The starting design is a 79-residue minibinder set against a DUF488 family protein from Chloroflexota.

Target sequence: MPVRAKSIYEEATPDDGVRILTTNYWPRGVSKERAGTYIRALAPTRELLHAFKDGEIGWPEYEKRYLAEMEGDRQREEIARIAGLAQTETVTVMCMCKDERMCHRSLLRTLIEQEMERTA

Starting binder sequence: GEKRIEELVKEILEKKEDEYGIYVLNVKVEIYKNYVDFELKFLDKDGNPKEFLLQLNFSDDDEKLAEEFAKDFLEWVAQ

Predicted starting complex, target first:
């Protein structure tokens, strides 16, 4: 089934299937119902997020470091669980970023898709 | 500053522990140029450790920041 990536601020629809919020900070004004399942372990660390938002590093370095953070034991466990779920259900991973091209949600979607292929 | 806001948040939330079924473990506040980051560690009503993190716009009003954070957290936990 498809793995989707959206901002939490985009309209929620039934087509989203299982909704998974992966932000470090709770998005203000968002209910638990709208957020679905909250898995903070899949968010970038605060250190990494601040380094990027403060301009200390650019996107290529952010991408490299986020992917390295997702190799942790907890992260691999969560990615494997989501990939298993996604075999039979649509899954939508979410973050707060305005630009999906510069947001971890696109990277996370790819990691889940790769895990689905590995375990298919 | 950071310690003052942390103290204020703890004061507010400790008065609410029974009502909301929580037990506050730790409050950490970090002030940046444009933002203030909050990290709350607590036990939920089942005794499970949880975290709640929120970023607010910078303000030099420590009491307002602490009240805003506590309000958002309590509304979240009540859901």
């Amino acid at each position: 089934m498809p793995v989707r990536a959206k901002s939490i601020y985009e309209e929620a629809t039934p087509d989203d299937g299982v909704r998974i919020l992966t932000t470090n900070y709770w998005p203000r004004g968002v209910s638990k119902e709208r957020a679905g399942t909250y898995i903070r372990a899949l968010a970038p660390t605060r250190e990494l997020l601040h380094a990027f938002k403060d301009g200390e590093i650019g996107w290529p370095e952010y991408e490299k470091r986020y992917l390295a953070e997702m190799e942790g034991d907890r992260q691999r466990e969560e990615i494997a669980r989501i990939a298993g779920l996604a075999q039979t259900e649509t899954v939508t991973v979410m973050c707060m970023c305005k630009d999906e091209r510069m947001c971890h949600r696109s990277l996370l979607r790819t990691l889940i898709e790769q895990e689905m292929e590995r375990t298919a | 500053g950071e310690k003052r806001i942390e103290e204020l948040v703890k004061e507010i939330l400790e008065k609410k522990e029974d009502e909301y079924g929580i037990y506050v473990l730790n409050v950490k506040v970090e002030i940046y140029k444009n933002y203030v980051d909050f990290e709350l560690k607590f036990l939920d009503k089942d005794g499970n450790p949880k975290e709640f993190l929120l970023q607010l716009n910078f303000s030099d009003d420590d009491e307002k920041l602490a009240e805003e954070f506590a309000k958002d957290f309590l509304e979240w936990v009540a859901q």

All structures and outcomes described here are computed, and none comes from an experiment.

The binder's third strand lies along a target loop, where binder Leu53 makes a backbone-to-backbone hydrogen bond with target Trp26 and rests against target Tyr25, Arg40 and Arg46. On the second strand, binder Asp37 hydrogen-bonds to target Tyr25 and His50. Binder Glu39, Glu51 and Asp72 form salt bridges with target Arg46, Arg40 and Arg28, respectively. Near the end of the chain, binder Trp76 and Gln79 both contact target Lys32.

## Candidate 1: position 51

Changing binder Glu51 to Asp, on the third strand, is predicted to be neutral. The shorter acid still forms the salt bridge with target Arg40, so either length appears acceptable. The starting design remains the best design so far.

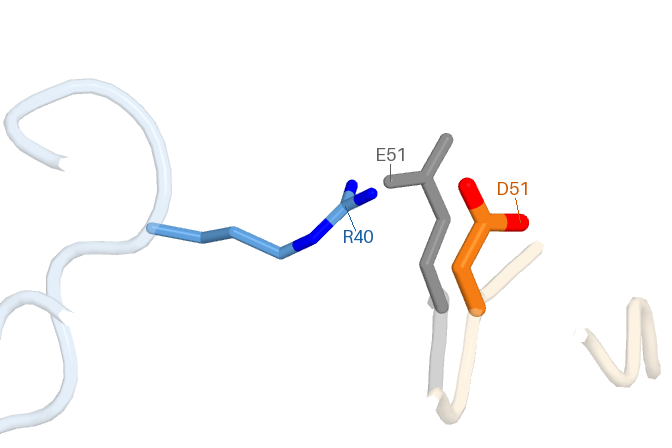
Glu51 to Asp beside target Arg40, with the old side chain in gray, the new one in orange and the target in blue. The close-ups each come from a single predicted structure, whose polar contacts are dashed; the text counts only contacts that most of the models share.

## Candidate 2: position 72

With binder Asp72 to Arg, on the second helix, the modelled interface deteriorates sharply. Aspartate pairs with target Arg28, whereas the arginine candidate has no reliable placement on the target. Repulsion between positive charges is a likely cause, and Asp72 stays.

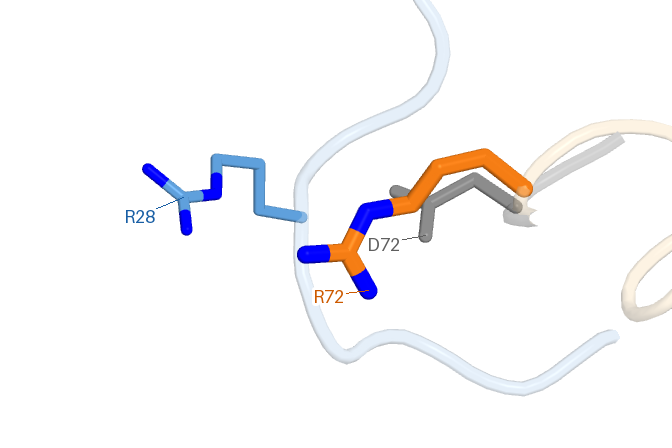
Asp72 to Arg, shown with target Arg28.

## Candidate 3: positions 76 and 79

When the binder changes Trp76 to Tyr and Gln79 to Ser, predicted affinity increases. Tyrosine keeps the packing against target Trp26 and Lys32, while the backbone hydrogen bond to Lys32 now comes from binder Val77. Serine stops packing against Lys32 but still bonds to its backbone and touches target Ser31. Elsewhere, binder Asp37 takes over from Glu39 as the partner of target Arg46.

Smaller side chains may let the chain end settle better, though neither replacement can be credited alone. Both are carried forward.

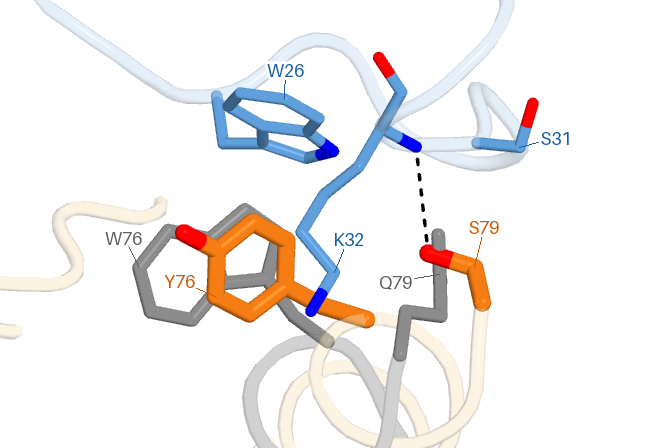
Trp76 to Tyr and Gln79 to Ser, with target Trp26, Ser31 and Lys32.

## Candidate 4: position 53

Replacing binder Leu53 with Phe is computed to be favorable. Both residues lie against target Tyr25 and Arg40 and keep the backbone bond to target Trp26. A flat aromatic ring plausibly fits better against a tyrosine and an arginine. The gain comes even though binder Glu51 loses its bridge to target Arg40 and binder Leu54 its packing against target Arg28. This becomes the best design so far.

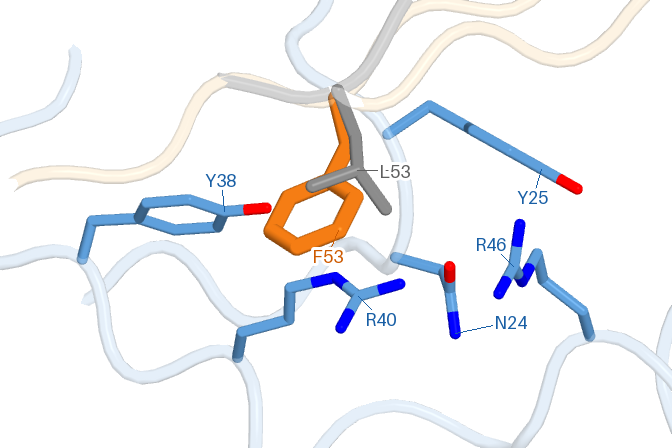
Leu53 to Phe, near target Tyr25, Arg40 and Arg46.

## Candidate 5: positions 53 and 55

Predicted affinity falls with binder Phe53 to Trp and Gln55 to Ala. Tryptophan keeps the contacts of phenylalanine and also reaches target Arg46. Alanine still touches target Tyr25 but cannot make glutamine's hydrogen bonds to Tyr25 and target Lys53. That loss may explain the result, although the replacements are not separated here. Neither is kept.

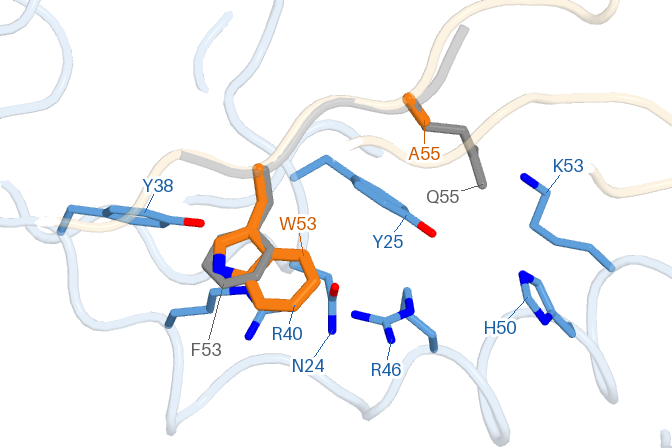
Phe53 to Trp and Gln55 to Ala, with target Tyr25, Arg40, Arg46 and Lys53.

## Candidate 6: position 79

Binder Ser79 to Asp leaves predicted affinity about the same. This terminal residue gains packing and a further hydrogen bond with target Lys32, while binder Val77 loses its bond to that lysine. The changes may offset each other, and serine stays.

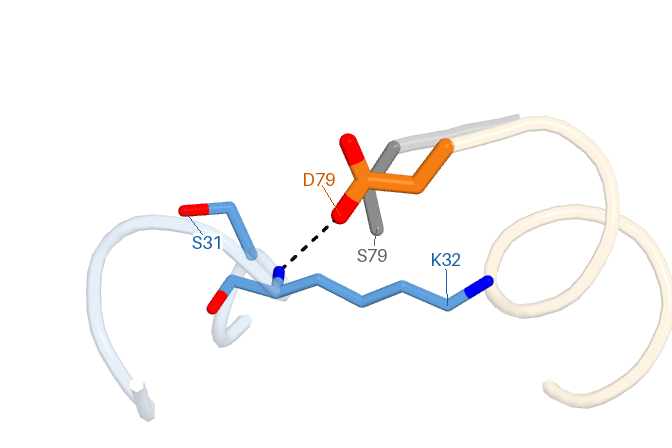
Ser79 to Asp, beside target Ser31 and Lys32.

## Candidate 7: positions 3 and 79

Combining binder Lys3 to Glu with Ser79 to Gln is predicted to be deleterious. Position 3, on the first helix, has no lasting target contact in either form. Glutamine adds packing against target Lys32, binder Val77 loses its bond there, and binder Glu68 gains a bridge to target Arg28. The neutral Asp79 candidate also loses the Val77 bond, so these contacts do not readily explain the decline. Both replacements are dropped.

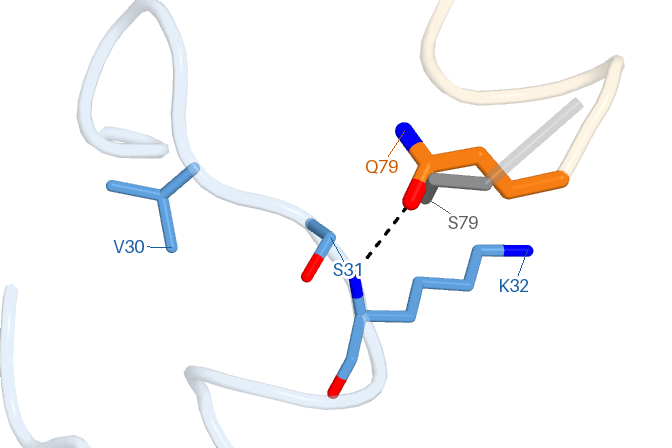
Ser79 to Gln, with target Val30, Ser31 and Lys32.

## Candidate 8: positions 30 and 55

The modelled interface improves with binder Glu30 to Asp and Gln55 to Glu. Position 30, on the first strand, bridges to target Arg46 with either acid. Glu55 still packs against target Tyr25, trades its hydrogen bond to that residue for one to target His50, and turns the hydrogen bond with target Lys53 into a salt bridge. Binder Tyr32 also gains contact with target Arg46, and binder Glu68 pairs with target Arg28.

Added negative charge should suit this basic surface, but the credit belongs to the pair. Both replacements enter the best design so far.

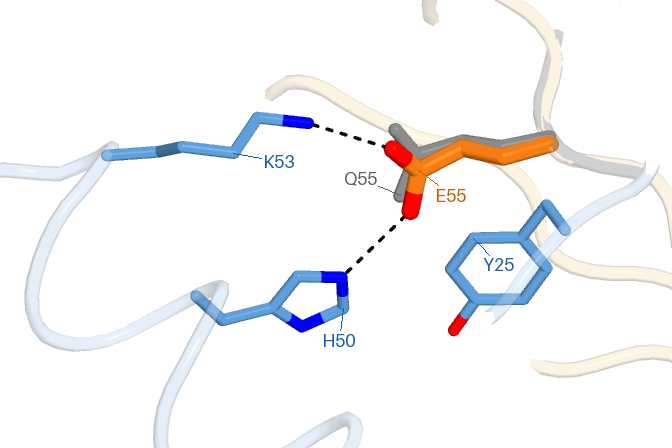
Gln55 to Glu, among target Tyr25, His50 and Lys53.

## Candidate 9: position 37

After binder Asp37 to Gln, predicted affinity decreases steeply. The amide preserves the hydrogen bonds to target Tyr25 and His50 but cannot form the salt bridge with target Arg46, and binder Tyr32 loses its packing against that arginine too. Hydrogen bonding alone appears insufficient here: the charge, and perhaps the shorter length, matter. Asp37 is retained.

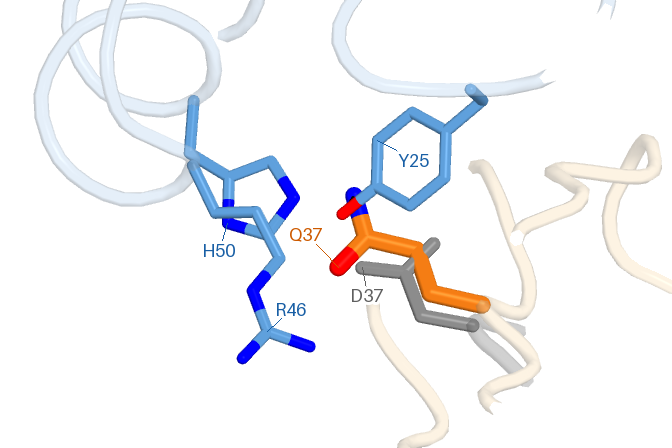
Asp37 to Gln, with target Tyr25, Arg46 and His50.

## Candidate 10: position 53

On its own, binder Phe53 to Trp is predicted to be neutral. The larger ring keeps the existing contacts and reaches target Tyr38, while binder Asp37 loses its hydrogen bond to target His50. This points toward Ala55 as the liability in candidate 5, although the background has since changed. Phe53 stays.

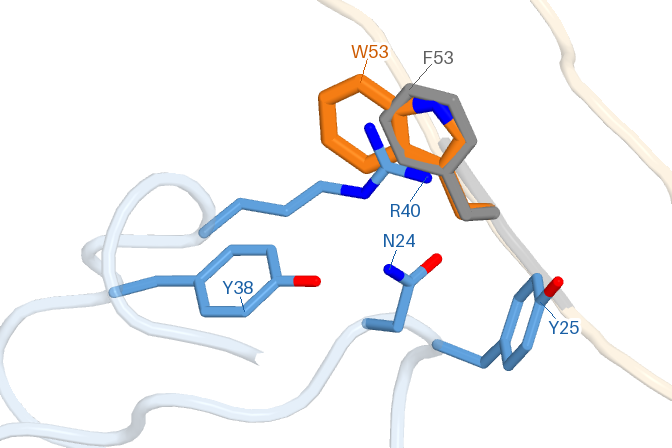
Phe53 to Trp, near target Tyr25, Tyr38 and Arg40.

## Candidate 11: positions 53 and 79

Binder Phe53 to His together with Ser79 to Gln is computed to be strongly unfavorable. Histidine keeps the same packing partners and adds a hydrogen bond to target Arg40. Glutamine again packs against target Lys32, while binder Val77 loses its bond to that lysine and binder Tyr32 its packing against target Arg46. A smaller, more polar ring may cover target Tyr25 less well, but Gln79 could share the blame. The pair is discarded.

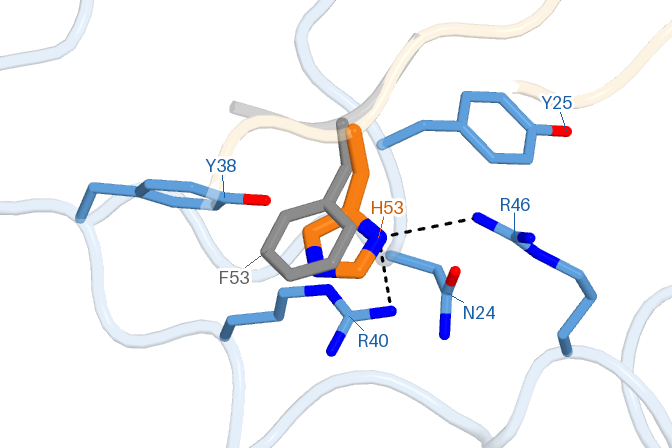
Phe53 to His, with target Tyr25 and Arg40.

## Candidate 12: positions 53 and 56

With binder Phe53 to Tyr and Leu56 to Gly, predicted affinity falls a long way. Tyrosine reproduces the contacts of phenylalanine. Leucine, on the third strand, packs against target Arg28, which glycine hardly reaches. Binder Glu68 loses its bridge to that arginine, and binder Asp37 its bond to target His50. Glycine removes a nonpolar surface and may also loosen the strand. Neither replacement is adopted.

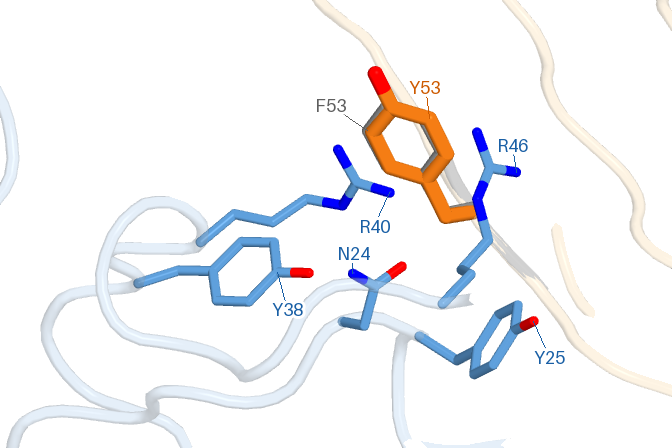
Phe53 to Tyr, near target Tyr25, Arg40 and Arg46.

## Candidate 13: positions 54 and 76

The modelled interface deteriorates greatly with binder Leu54 to Trp and Tyr76 to Ile. Where leucine only grazes the target, tryptophan packs against target Trp26 and Arg28, but binder Leu56 and Asp72 lose their hold on Arg28. Isoleucine keeps contact with target Trp26 and loses target Lys32, and binder Asp30 loses its bridge to target Arg46. Crowding at 54 and reduced reach at 76 are both plausible causes, and neither change is kept.

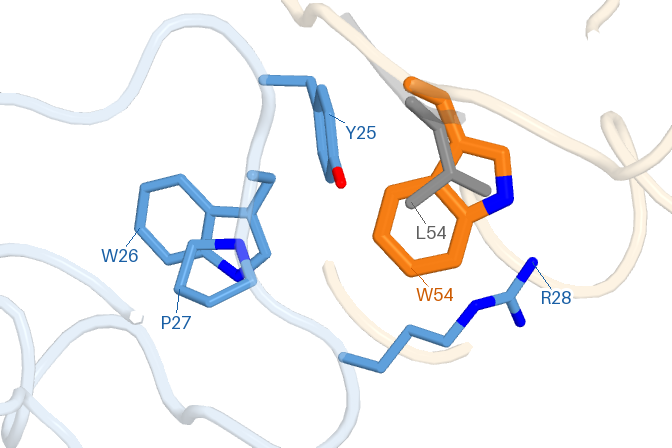
Leu54 to Trp, against target Trp26 and Arg28.

## Candidate 14: positions 35 and 72

Predicted affinity decreases when the binder changes Tyr35 to Trp and Asp72 to Tyr. Tyr35, on the second strand, packs against target His50, Lys53 and Asp54 and hydrogen-bonds to Asp54. Tryptophan keeps the bond but packs only against Lys53. Tyr72 rests on target Arg28 and Gly29 in place of the salt bridge, and binder Glu68 also loses its bridge to Arg28. Packing may be a poor substitute for charge pairing there, though either replacement could contribute. Both are dropped.

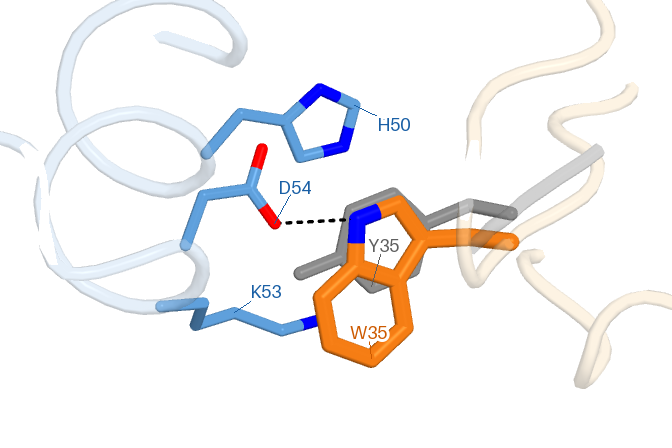
Tyr35 to Trp, with target His50, Lys53 and Asp54.

## Candidate 15: position 53

Binder Phe53 to Tyr alone leaves predicted affinity essentially unchanged. The ring keeps its contacts with target Tyr25 and Arg40, though binder Asp37 loses its bond to target His50. Since tyrosine is tolerated, the large decline in candidate 12 most likely comes from Leu56 to Gly. The best design so far keeps Phe53.

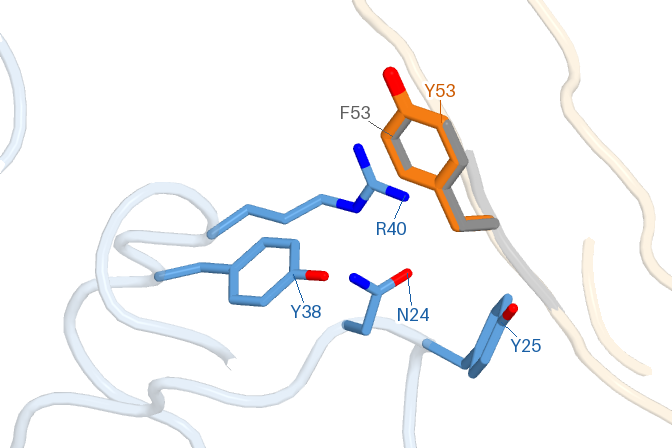
Phe53 to Tyr, beside target Tyr25, Tyr38 and Arg40.

## Candidate 16: positions 53 and 79

Pairing binder Phe53 to Lys with Ser79 to Glu is predicted to be highly deleterious. Lysine keeps the backbone bond to target Trp26 but puts a positive charge near target Arg40. Glutamate adds packing against target Lys32. Binder Glu51 regains its bridge to Arg40, while binder Asp30 and Val77 lose their links to target Arg46 and Lys32, respectively. Repulsion and the missing ring are plausible causes, though Glu79 is not tested alone. Neither is carried forward.

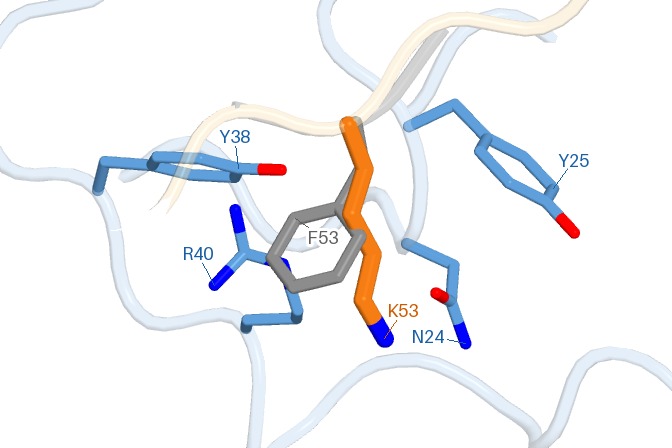
Phe53 to Lys, near target Tyr25 and Arg40.

## Candidate 17: positions 35 and 76

Predicted affinity falls sharply with binder Tyr35 to Met and Tyr76 to Trp. Methionine makes no stable target contact, giving up the tyrosine's hold on target His50, Lys53 and Asp54. Tryptophan still packs against target Trp26 and Lys32 but lacks the backbone bond to Lys32. New links from binder Tyr32 and Lys33 to target Asp54 apparently cannot compensate, and both tyrosines stay.

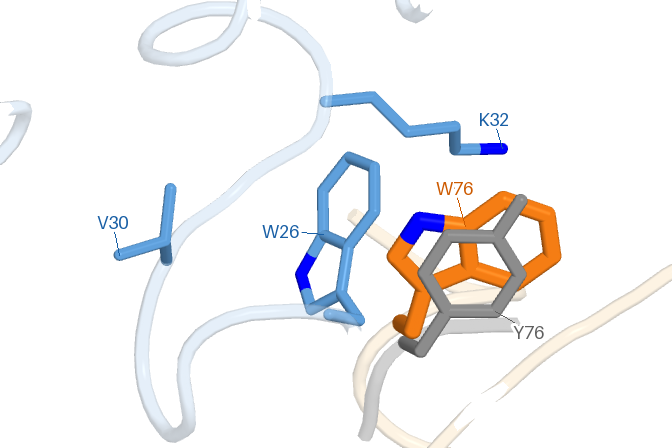
Tyr76 to Trp, with target Trp26, Val30 and Lys32.

## Candidate 18: positions 76 and 79

Restoring the starting residues, binder Tyr76 to Trp and Ser79 to Gln, is computed to be unfavorable. Tryptophan matches the contacts of tyrosine, and glutamine adds packing against target Lys32. However, binder Val77 loses its bond to Lys32, and binder Tyr32 its packing against target Arg46. As in candidate 3, the predictions prefer the smaller pair, which is retained.

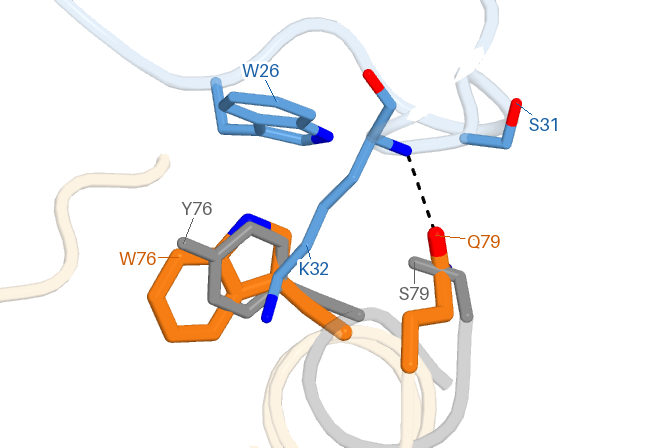
Tyr76 to Trp and Ser79 to Gln, beside target Trp26, Ser31 and Lys32.

## Candidate 19: positions 35 and 79

With binder Tyr35 to Phe and Ser79 to Asn, the modelled interface deteriorates severely. Lacking the hydroxyl, phenylalanine cannot bond to target Asp54 and packs only against target His50. Asparagine touches target Ser31 but loses the bond to the backbone of target Lys32. Either lost hydrogen bond could matter, and neither replacement is kept.

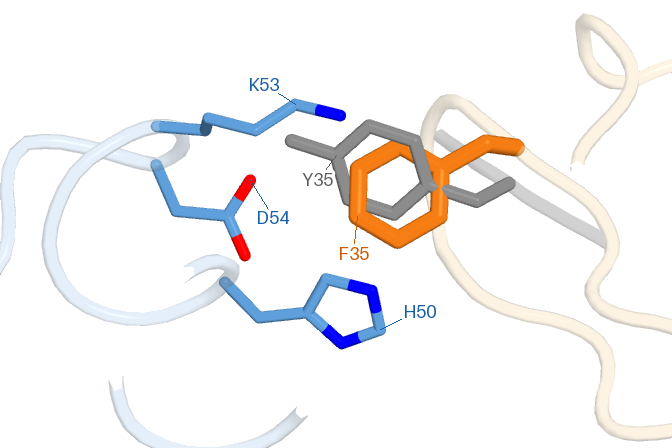
Tyr35 to Phe, with target His50, Lys53 and Asp54.

## The final design

The best design overall is candidate 8, which carries Glu30 to Asp, Leu53 to Phe, Gln55 to Glu, Trp76 to Tyr and Gln79 to Ser. Its interface is modelled with confidence, and its predicted affinity is far above that of the starting design.

Final binder sequence: GEKRIEELVKEILEKKEDEYGIYVLNVKVDIYKNYVDFELKFLDKDGNPKEFFLELNFSDDDEKLAEEFAKDFLEYVAS

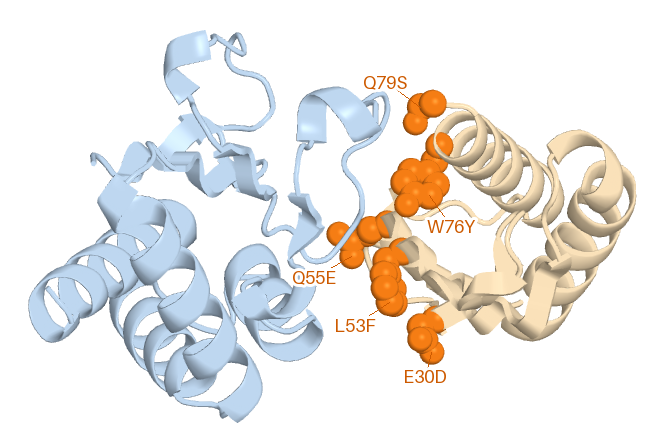
The final complex, with the target in pale blue, the binder in pale orange and side chains that differ from the start as orange spheres.

The predictions favor a binder that meets this target's basic residues with acids. Binder Asp30 and Asp37 pair with target Arg46, binder Glu55 with target Lys53, and binder Glu68 and Asp72 with target Arg28. The evidence is clearest at 37 and 72, where single replacements are very costly.

At binder position 53, whose backbone bonds to target Trp26, they favor a large aromatic against target Tyr25 and Arg40, with Phe, Tyr and Trp about equal. Binder Leu56 supplies nonpolar packing against target Arg28. Evidence from paired replacements also supports binder Tyr35, with a ring for target His50 and Lys53 and a hydroxyl for target Asp54, and binder Tyr76 against target Trp26 and Lys32. Small Ser or Asp suits binder position 79.

The predictions argue against positive charge facing the target's arginines, a neutral amide at binder position 37 and glycine at 56. They also give little reason to add bulk merely to touch more of the target, since new contacts here often come with the loss of established ones.